User: What chemical problem does a binder face on the probable endolytic peptidoglycan transglycosylase RlpA from Vulgatibacter?

Model: The site is mostly loops, mixing aromatic rings and prolines with charged side chains and exposed backbone. A binder has to cover the greasy parts without leaving polar groups unpaired. All structures and binding outcomes here are computed, not measured.

User: The target's sequence is: MRMVLPLLLLSLGACATAPKPGGRPGGEPTPRTTGGPKETAPRDGTEVGMASFYARSLEGRKTASGERYDGAAATCAHRTHRFGTWLRVTRLENGKAVSCRVNDRGPFSKGRVIDLSRSLAHELGFVSKGVTKVRVEPR

The starting design, a 73-residue helical minibinder, is: QEYSEEDRKELLDKSIGILNRMKHDLAAGDADPELMIDWLEARIRIMKKYAGDNEELAAAIKEAENMIKFLKQ

The predicted pose of the binder on its target:
Amino acid sequence: MRMVLPLLLLSLGACATAPKPGGRPGGEPTPRTTGGPKETAPRDGTEVGMASFYARSLEGRKTASGERYDGAAATCAHRTHRFGTWLRVTRLENGKAVSCRVNDRGPFSKGRVIDLSRSLAHELGFVSKGVTKVRVEPR
Amino acid sequence: QEYSEEDRKELLDKSIGILNRMKHDLAAGDADPELMIDWLEARIRIMKKYAGDNEELAAAIKEAENMIKFLKQ
Repeated sequence: MRMVLPLLLLSLGACATAPKPGGRPGGEPTPRTTGGPKETAPRDGTEVGMASFYARSLEGRKTASGERYDGAAATCAHRTHRFGTWLRVTRLENGKAVSCRVNDRGPFSKGRVIDLSRSLAHELGFVSKGVTKVRVEPR
Repeated sequence: QEYSEEDRKELLDKSIGILNRMKHDLAAGDADPELMIDWLEARIRIMKKYAGDNEELAAAIKEAENMIKFLKQ
């Protein structure tokens, strides 16, 4: 059993700036965990799963799209929707919905399907709970 | 040379974004190591292809490789 509980690799903060590759301006990688059809997302593109939101420590840090995370913006992380896609996210507990623009990748978790900016989590009313069950669908 | 320094900067910025998400999900405690490793390996492959002598991409590659090592231990 080699579950290493807390190895906080705080040394991951190496910072640097460098140019993008030619021909393909920093395209996203193709994951080889090929569930293949992660776009096998439901026939109408609807997903149900858990949502969470960004930690404050990510404020101003780069997202996978190259944009910086802004906790006040209507943005979200999703594994497979193209950057720039608008999603409707409905909190199943209270029926409230928000729209978010995908600008990041993740969550890299079995149970979560989307992470929202902090402002959107506030609008849905789940900041104190940390997570909530949602329906996600193309807008 | 097939690509510009501006192209490498965009690659680096997006790769840093992936690493930031990975660190966030690890801290959340529900990370899927197998999924993360798959994404990290794909990102390393792209970075290695275009890094040339770029020290910043080399550092990002090393960070991603260290994260894989941590996830496998």

Every substitution is in the binder. Does aspartate 38 to glutamate bind more tightly than this starting lead?

Model: No, predicted binding is essentially unchanged. Asp38, on the binder's second helix, hydrogen bonds to target Arg32 and Thr33. The longer glutamate keeps no steady contact, so those bonds seem dispensable, or are offset as the pose shifts. The start remains the current lead.

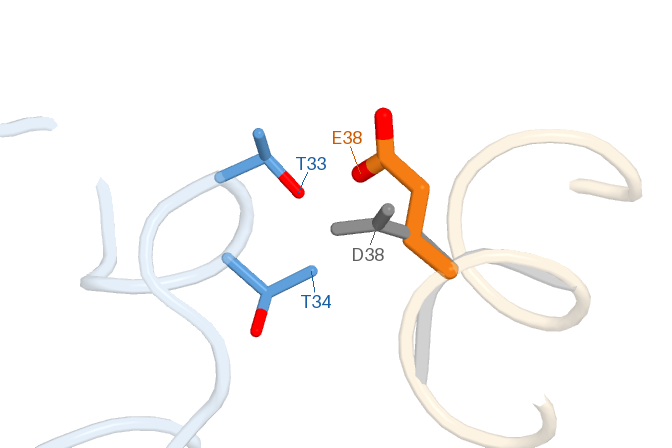
Aspartate 38 to glutamate near target Thr33 and Thr34, with the old side chain gray, the new one orange and the target blue. The close-ups each come from a single predicted structure, whose polar contacts are dashed; the discussion ignores those that don't recur across predictions.

User: Say whether arginine 43 to histidine, glutamate 63 to leucine and phenylalanine 70 to tyrosine together raise binding.

Model: They don't; predicted binding falls sharply. Binder Arg43 rests on target Pro29, while the other two sit on the third helix without steady target contacts. The mutant has no reliable pose, so the cause is unclear.

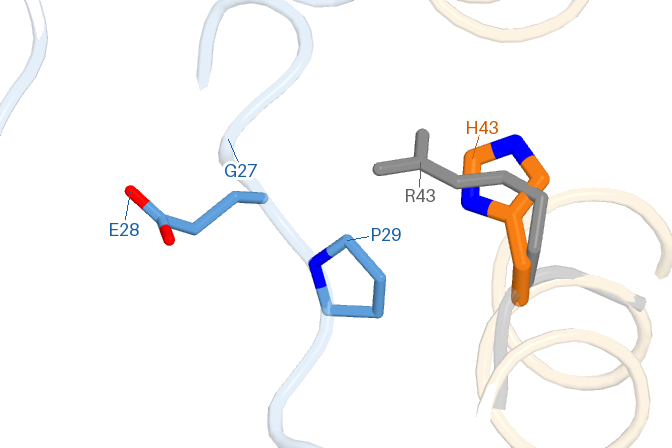
Arginine 43 to histidine, overlaid near target Glu28 and Pro29.

User: With glutamate 10 to tyrosine, glycine 17 to aspartate and aspartate 38 to tryptophan, is binding tightened or loosened?

Model: Greatly loosened, by the look of the prediction, with no dependable pose. Binder Gly17, on the first helix, grazes target Ala64 and Asp104, so aspartate might bring crowding and repulsion. Either new ring could also contribute.

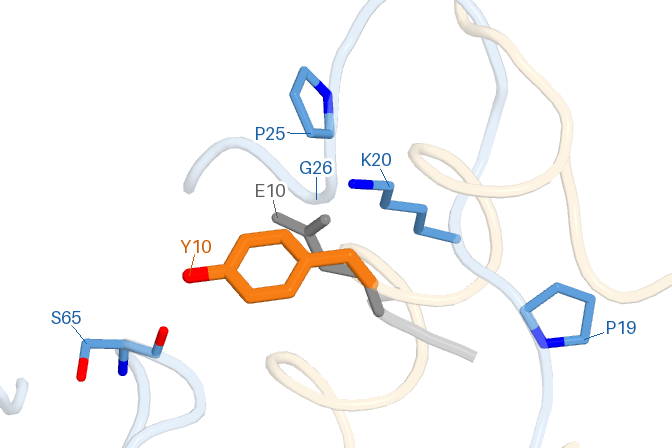
Glutamate 10 to tyrosine, overlaid near target Pro19, Lys20 and Gly26.

User: Is histidine 24 to tyrosine predicted to strengthen or weaken binding?

Model: To weaken it. His24, on the first helix, lies against target Leu58. Tyrosine also reaches target Ala55, but the binder shifts and loses hydrogen bonds to target Gly26 and Thr33. The larger ring may fit only at the expense of contacts elsewhere.

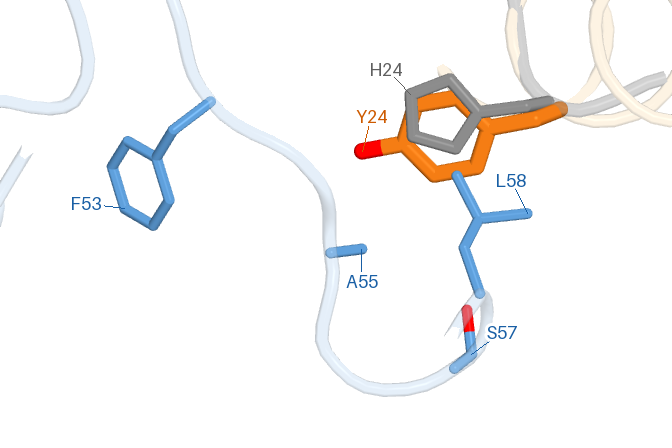
Histidine 24 to tyrosine beside target Ala55 and Leu58.

User: Does combining glycine 17 to glutamine, arginine 43 to tyrosine and glutamate 63 to methionine bind more tightly than the current lead?

Model: No, predicted binding is far weaker, and no convincing pose emerges. Both mutants that enlarge binder Gly17 fare badly, suggesting little room there, though each carries other substitutions.

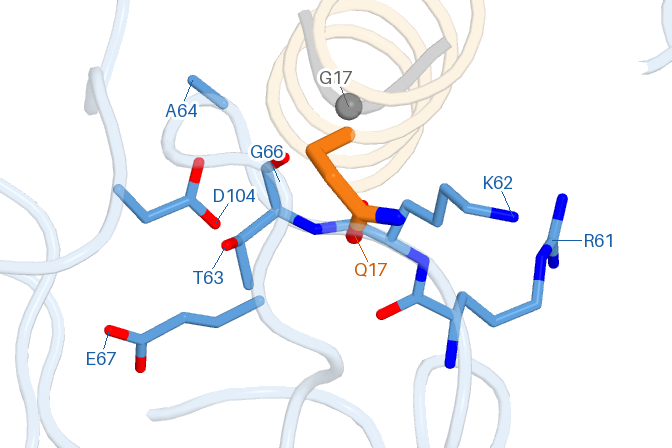
Glycine 17 to glutamine, overlaid near target Lys62, Ala64 and Asp104.

User: Say whether methionine 22 to isoleucine, histidine 24 to valine and proline 33 to lysine raise binding.

Model: They do in the prediction, and all three carry forward into the current lead. On the first helix, Ile22 keeps methionine's contact with target Phe108, and Val24 keeps histidine's with target Leu58. Binder position 33 has no steady contact before or after. Compact branched side chains may suit these hydrophobic partners, but no substitution can be credited alone.

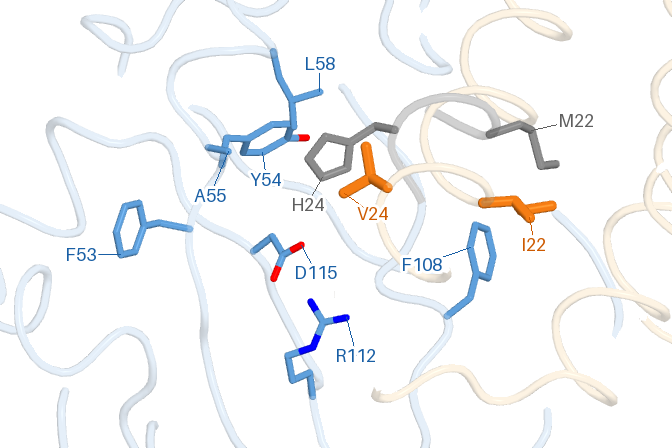
Histidine 24 to valine and methionine 22 to isoleucine, with target Leu58 and Phe108.

User: Does leucine 35 to arginine tighten or loosen binding?

Model: It loosens it greatly in the model. Leu35, on the second helix, presses against target Phe108. Arginine gives that up, and the salt bridge from binder Asp30 to target Arg112 also goes. A positive charge probably suits this hydrophobic spot poorly, especially with target Arg79 nearby.

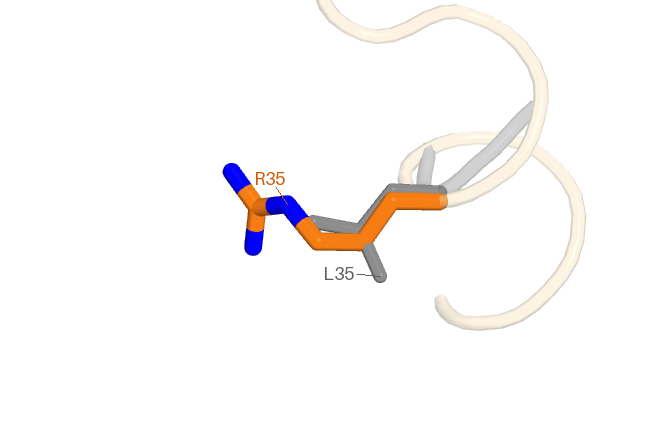
Leucine 35 to arginine, with no target residue close enough to draw.

User: What is predicted for aspartate 32 to phenylalanine?

Model: Much weaker binding, without a trustworthy pose. Asp32, in the loop between the binder's first two helices, lies against target Ser109 and Lys110, and at the start its backbone bonds to that of target Phe108. A bulky nonpolar ring may disrupt this close, polar fit.

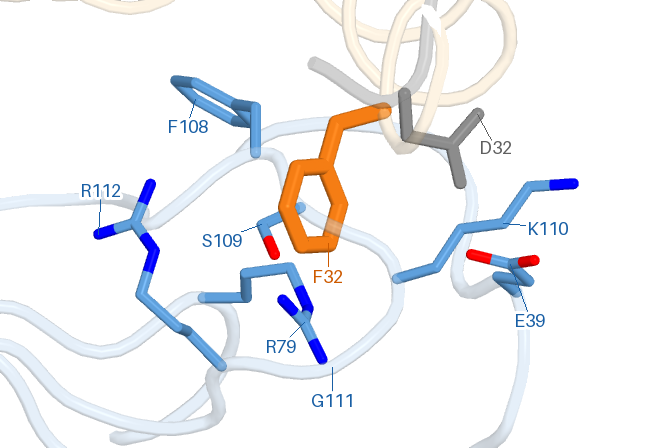
Aspartate 32 to phenylalanine, overlaid near target Phe108, Ser109 and Lys110.

User: Does the mutant with asparagine 20 to serine, alanine 31 to isoleucine and aspartate 38 to asparagine bind more tightly?

Model: No, it is predicted to bind far more weakly. The shorter Ser20 loses asparagine's hydrogen bond to the backbone of target Lys62, while Ile31, like alanine, only brushes target Phe108. Asn38 gains contacts with target Pro31 and Thr33, but the binder's Asp25 leaves target Pro107. The losses may outweigh the gains.

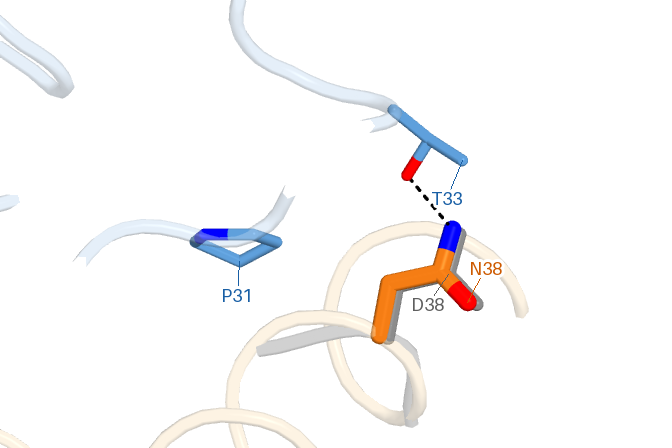
Aspartate 38 to asparagine beside target Pro31 and Thr33.

User: Say whether asparagine 20 to glutamate, tryptophan 39 to glutamine and arginine 45 to tryptophan raise binding.

Model: They don't; predicted binding drops steeply, leaving no credible pose. Trp39, on the second helix, spans target Arg79, Arg105 and Phe108, and glutamine cannot match that broad surface. It is a likely cause, though Asn20's hydrogen bond is also at stake.

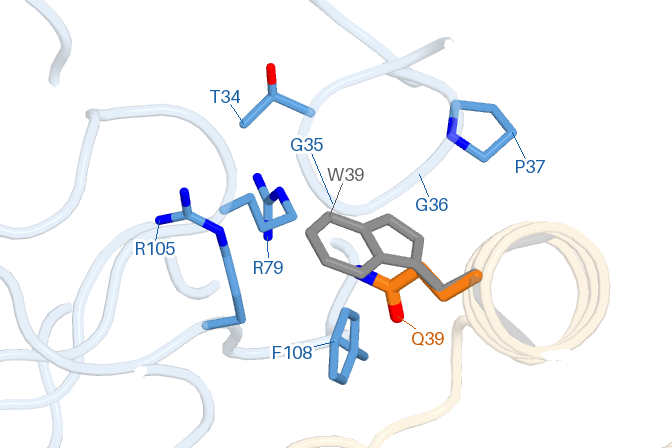
Tryptophan 39 to glutamine, overlaid near target Arg79, Arg105 and Phe108.

User: With arginine 21 to valine, is binding tightened or loosened?

Model: Severely loosened, judging by the model, which finds no reliable pose. From the first helix, Arg21 lies along target Asp104, Arg105 and Phe108, bonds to the Arg105 backbone and forms a salt bridge with target Asp115. Valine has neither the reach nor the charge, so Arg21 looks like an anchor.

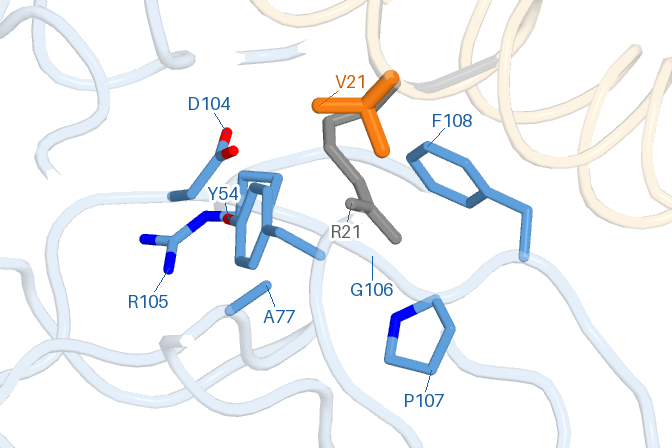
Arginine 21 to valine, overlaid near target Asp104, Arg105 and Phe108.

User: Are leucine 11 to valine, alanine 28 to leucine and arginine 45 to leucine predicted to strengthen or weaken binding?

Model: To weaken it. Val11 gains a contact with target Thr33, Leu28 still only skims target Arg112, and Leu45 removes a positive charge near target Arg32. That sounds harmless, and apart from binder Ile18 slipping off target Arg105, the contacts explain little.

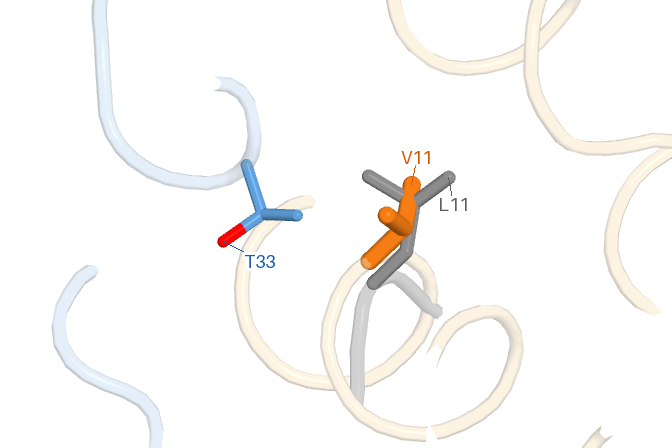
Leucine 11 to valine beside target Thr33.

User: Does lysine 14 to glutamate bind more tightly than the current lead?

Model: Yes, it is predicted to, and it becomes the current lead. Lys14, on the first helix, rests on target Ala64 and Ser65. Glutamate forms a salt bridge with target Arg105, lies against target Phe83 and makes a backbone hydrogen bond with Ala64. The binder resettles, losing Asn20's hydrogen bond but bringing Ile18 onto target Phe108. Matching the arginine's charge plausibly drives the gain.

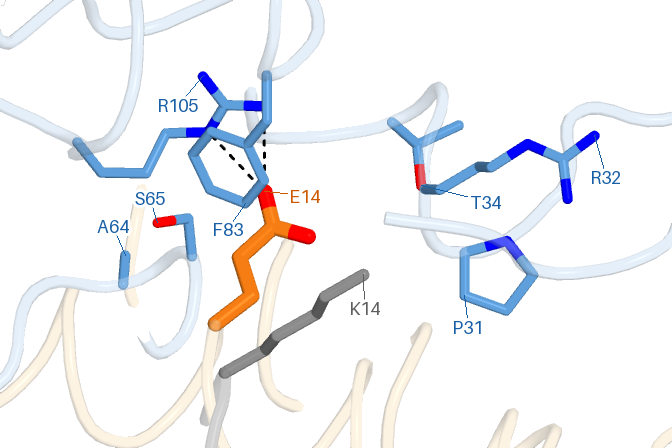
Lysine 14 to glutamate with target Ala64, Phe83 and Arg105.

User: Say whether glutamate 14 to glutamine, isoleucine 18 to valine and tryptophan 39 to methionine raise binding.

Model: They don't; they lower predicted binding greatly. Neutral Gln14 loses the salt bridge, and Val18 trades target Arg105 and Phe108 for Ala64. Met39 keeps Phe108 but gives up target Gly36, Pro37, Arg79 and Thr80. Any of these losses could matter.

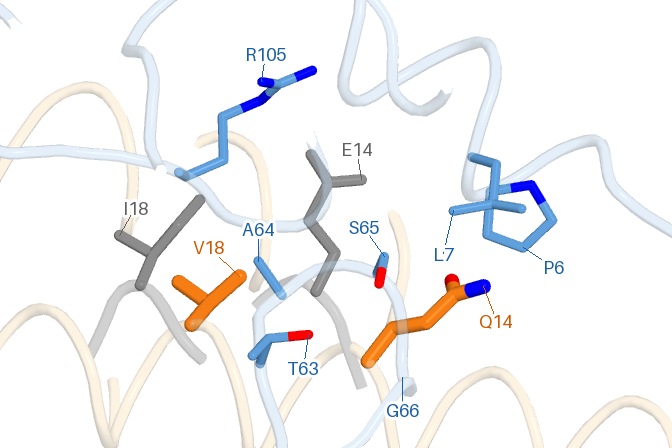
Glutamate 14 to glutamine and isoleucine 18 to valine, with target Ala64, Ser65 and Arg105.

User: With aspartate 7 to alanine, glutamate 14 to leucine and arginine 43 to lysine, is binding tightened or loosened?

Model: Much loosened, going by the prediction. Ala7 and Lys43 hardly reach the target. Leu14 cannot pair with target Arg105 and settles on target Ser65, as glutamine does, again suggesting that the negative charge matters.

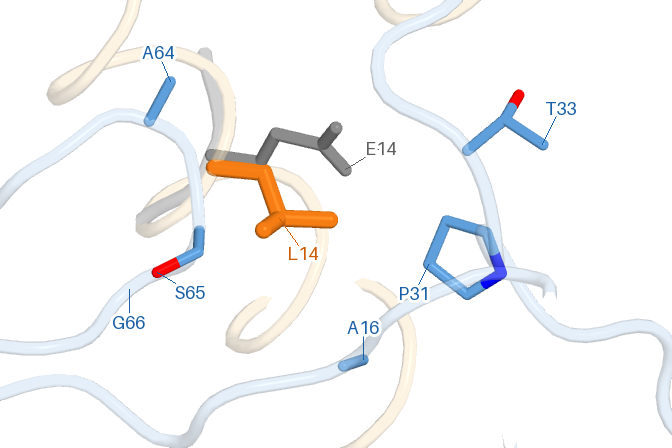
Glutamate 14 to leucine near target Ala64 and Ser65.

User: What is predicted for tyrosine 3 to histidine, aspartate 32 to histidine and lysine 49 to arginine?

Model: Weaker binding. His3 loses tyrosine's contact with target Pro31, and binder position 49 has no steady contact either way. His32 still meets target Ser109 and Lys110, but lacks a negative charge beside that lysine, as phenylalanine does. Either loss may contribute.

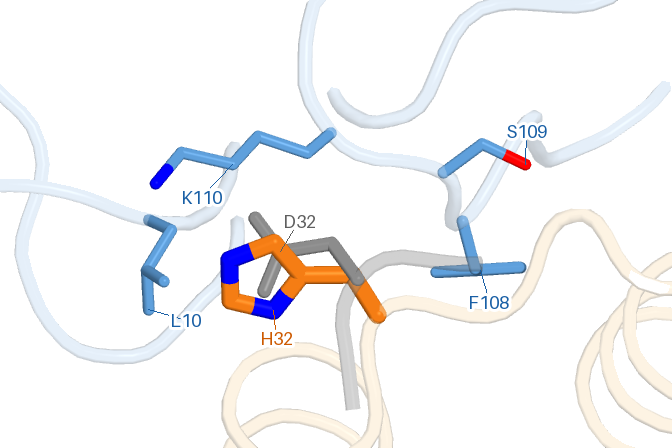
Aspartate 32 to histidine beside target Ser109 and Lys110.

User: Does combining glutamate 6 to phenylalanine, leucine 11 to phenylalanine and glutamate 14 to aspartate give tighter binding?

Model: No, predicted binding is far weaker, with no dependable pose. Asp14 keeps the charge but may be too short to reach target Arg105. Alternatively, Phe11 may crowd target Pro31, where leucine rests. Binder Glu6 has no steady contact to lose.

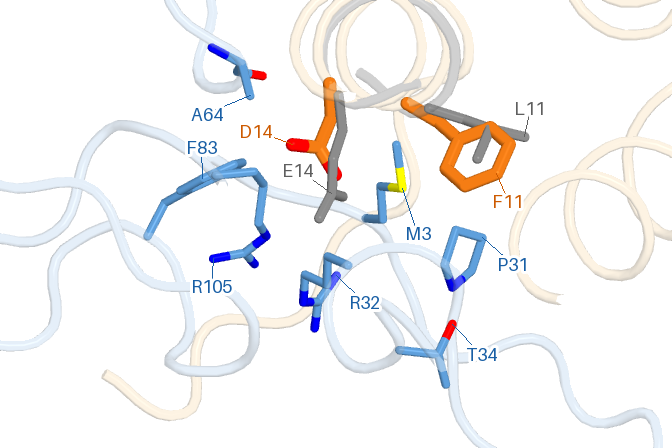
Glutamate 14 to aspartate and leucine 11 to phenylalanine, overlaid near target Pro31 and Arg105.

User: Say whether isoleucine 18 to leucine raises binding.

Model: It doesn't; predicted binding falls sharply. Ile18, on the first helix, touches both target Arg105 and Phe108. Leucine keeps only Phe108, and binder Glu14 loses its backbone bond to target Ala64. The two side chains are isomers, so shape seems to matter beyond hydrophobicity.

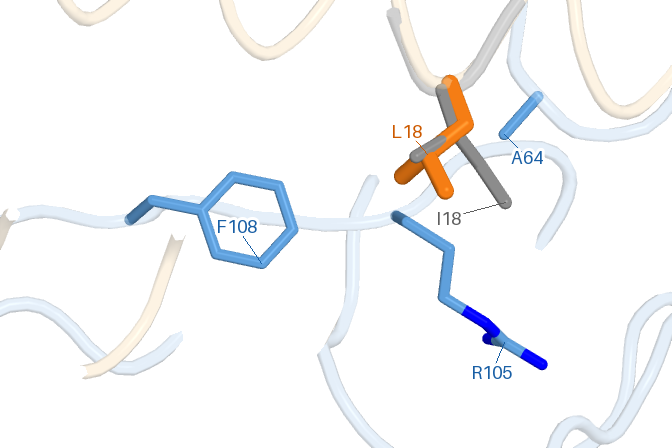
Isoleucine 18 to leucine with target Ala64, Arg105 and Phe108.

User: Does glutamate 5 to aspartate tighten or loosen binding?

Model: Seemingly neither, in the model, so the current lead stays. Neither side chain holds a target contact from this early part of the first helix, and losing binder Asp30's backbone bond to target Ser109 has little apparent cost.

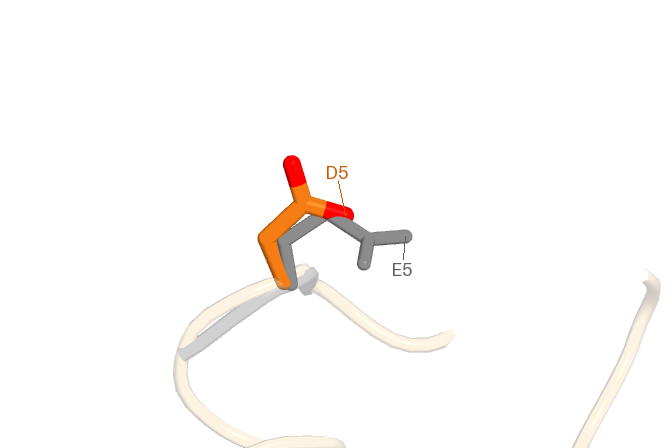
Glutamate 5 to aspartate, with no target residue close enough to draw.

User: Which design is best overall?

Model: The one carrying lysine 14 to glutamate, methionine 22 to isoleucine, histidine 24 to valine and proline 33 to lysine. It is predicted to bind far better than the start, with a confidently modelled interface.

Its sequence is: QEYSEEDRKELLDESIGILNRIKVDLAAGDADKELMIDWLEARIRIMKKYAGDNEELAAAIKEAENMIKFLKQ

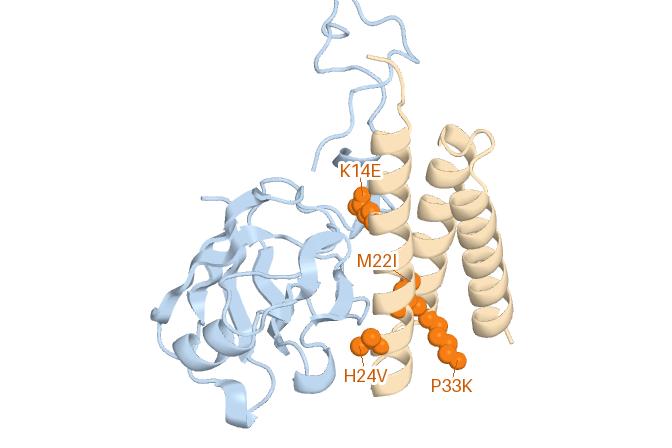
The final complex, with the target pale blue, the binder pale orange and the changed side chains as orange spheres.

User: What does this target want from a binder?

Model: The predictions favor a hydrophobic cluster around target Phe108, built from binder Ile18, Ile22, Leu35, Met36 and the broad ring of Trp39, with compact Val24 against target Leu58. Around it they favor matched charges: binder Glu14 with target Arg105, binder Arg21 with target Asp115, and binder Asp30 with target Arg112.

They disfavor arginine at binder position 35, valine at 21, leucine at 18 and large rings at 24 or 32. Less certainly, since those substitutions come in groups, they argue against enlarging Gly17, shrinking Trp39, or shortening or neutralizing Glu14.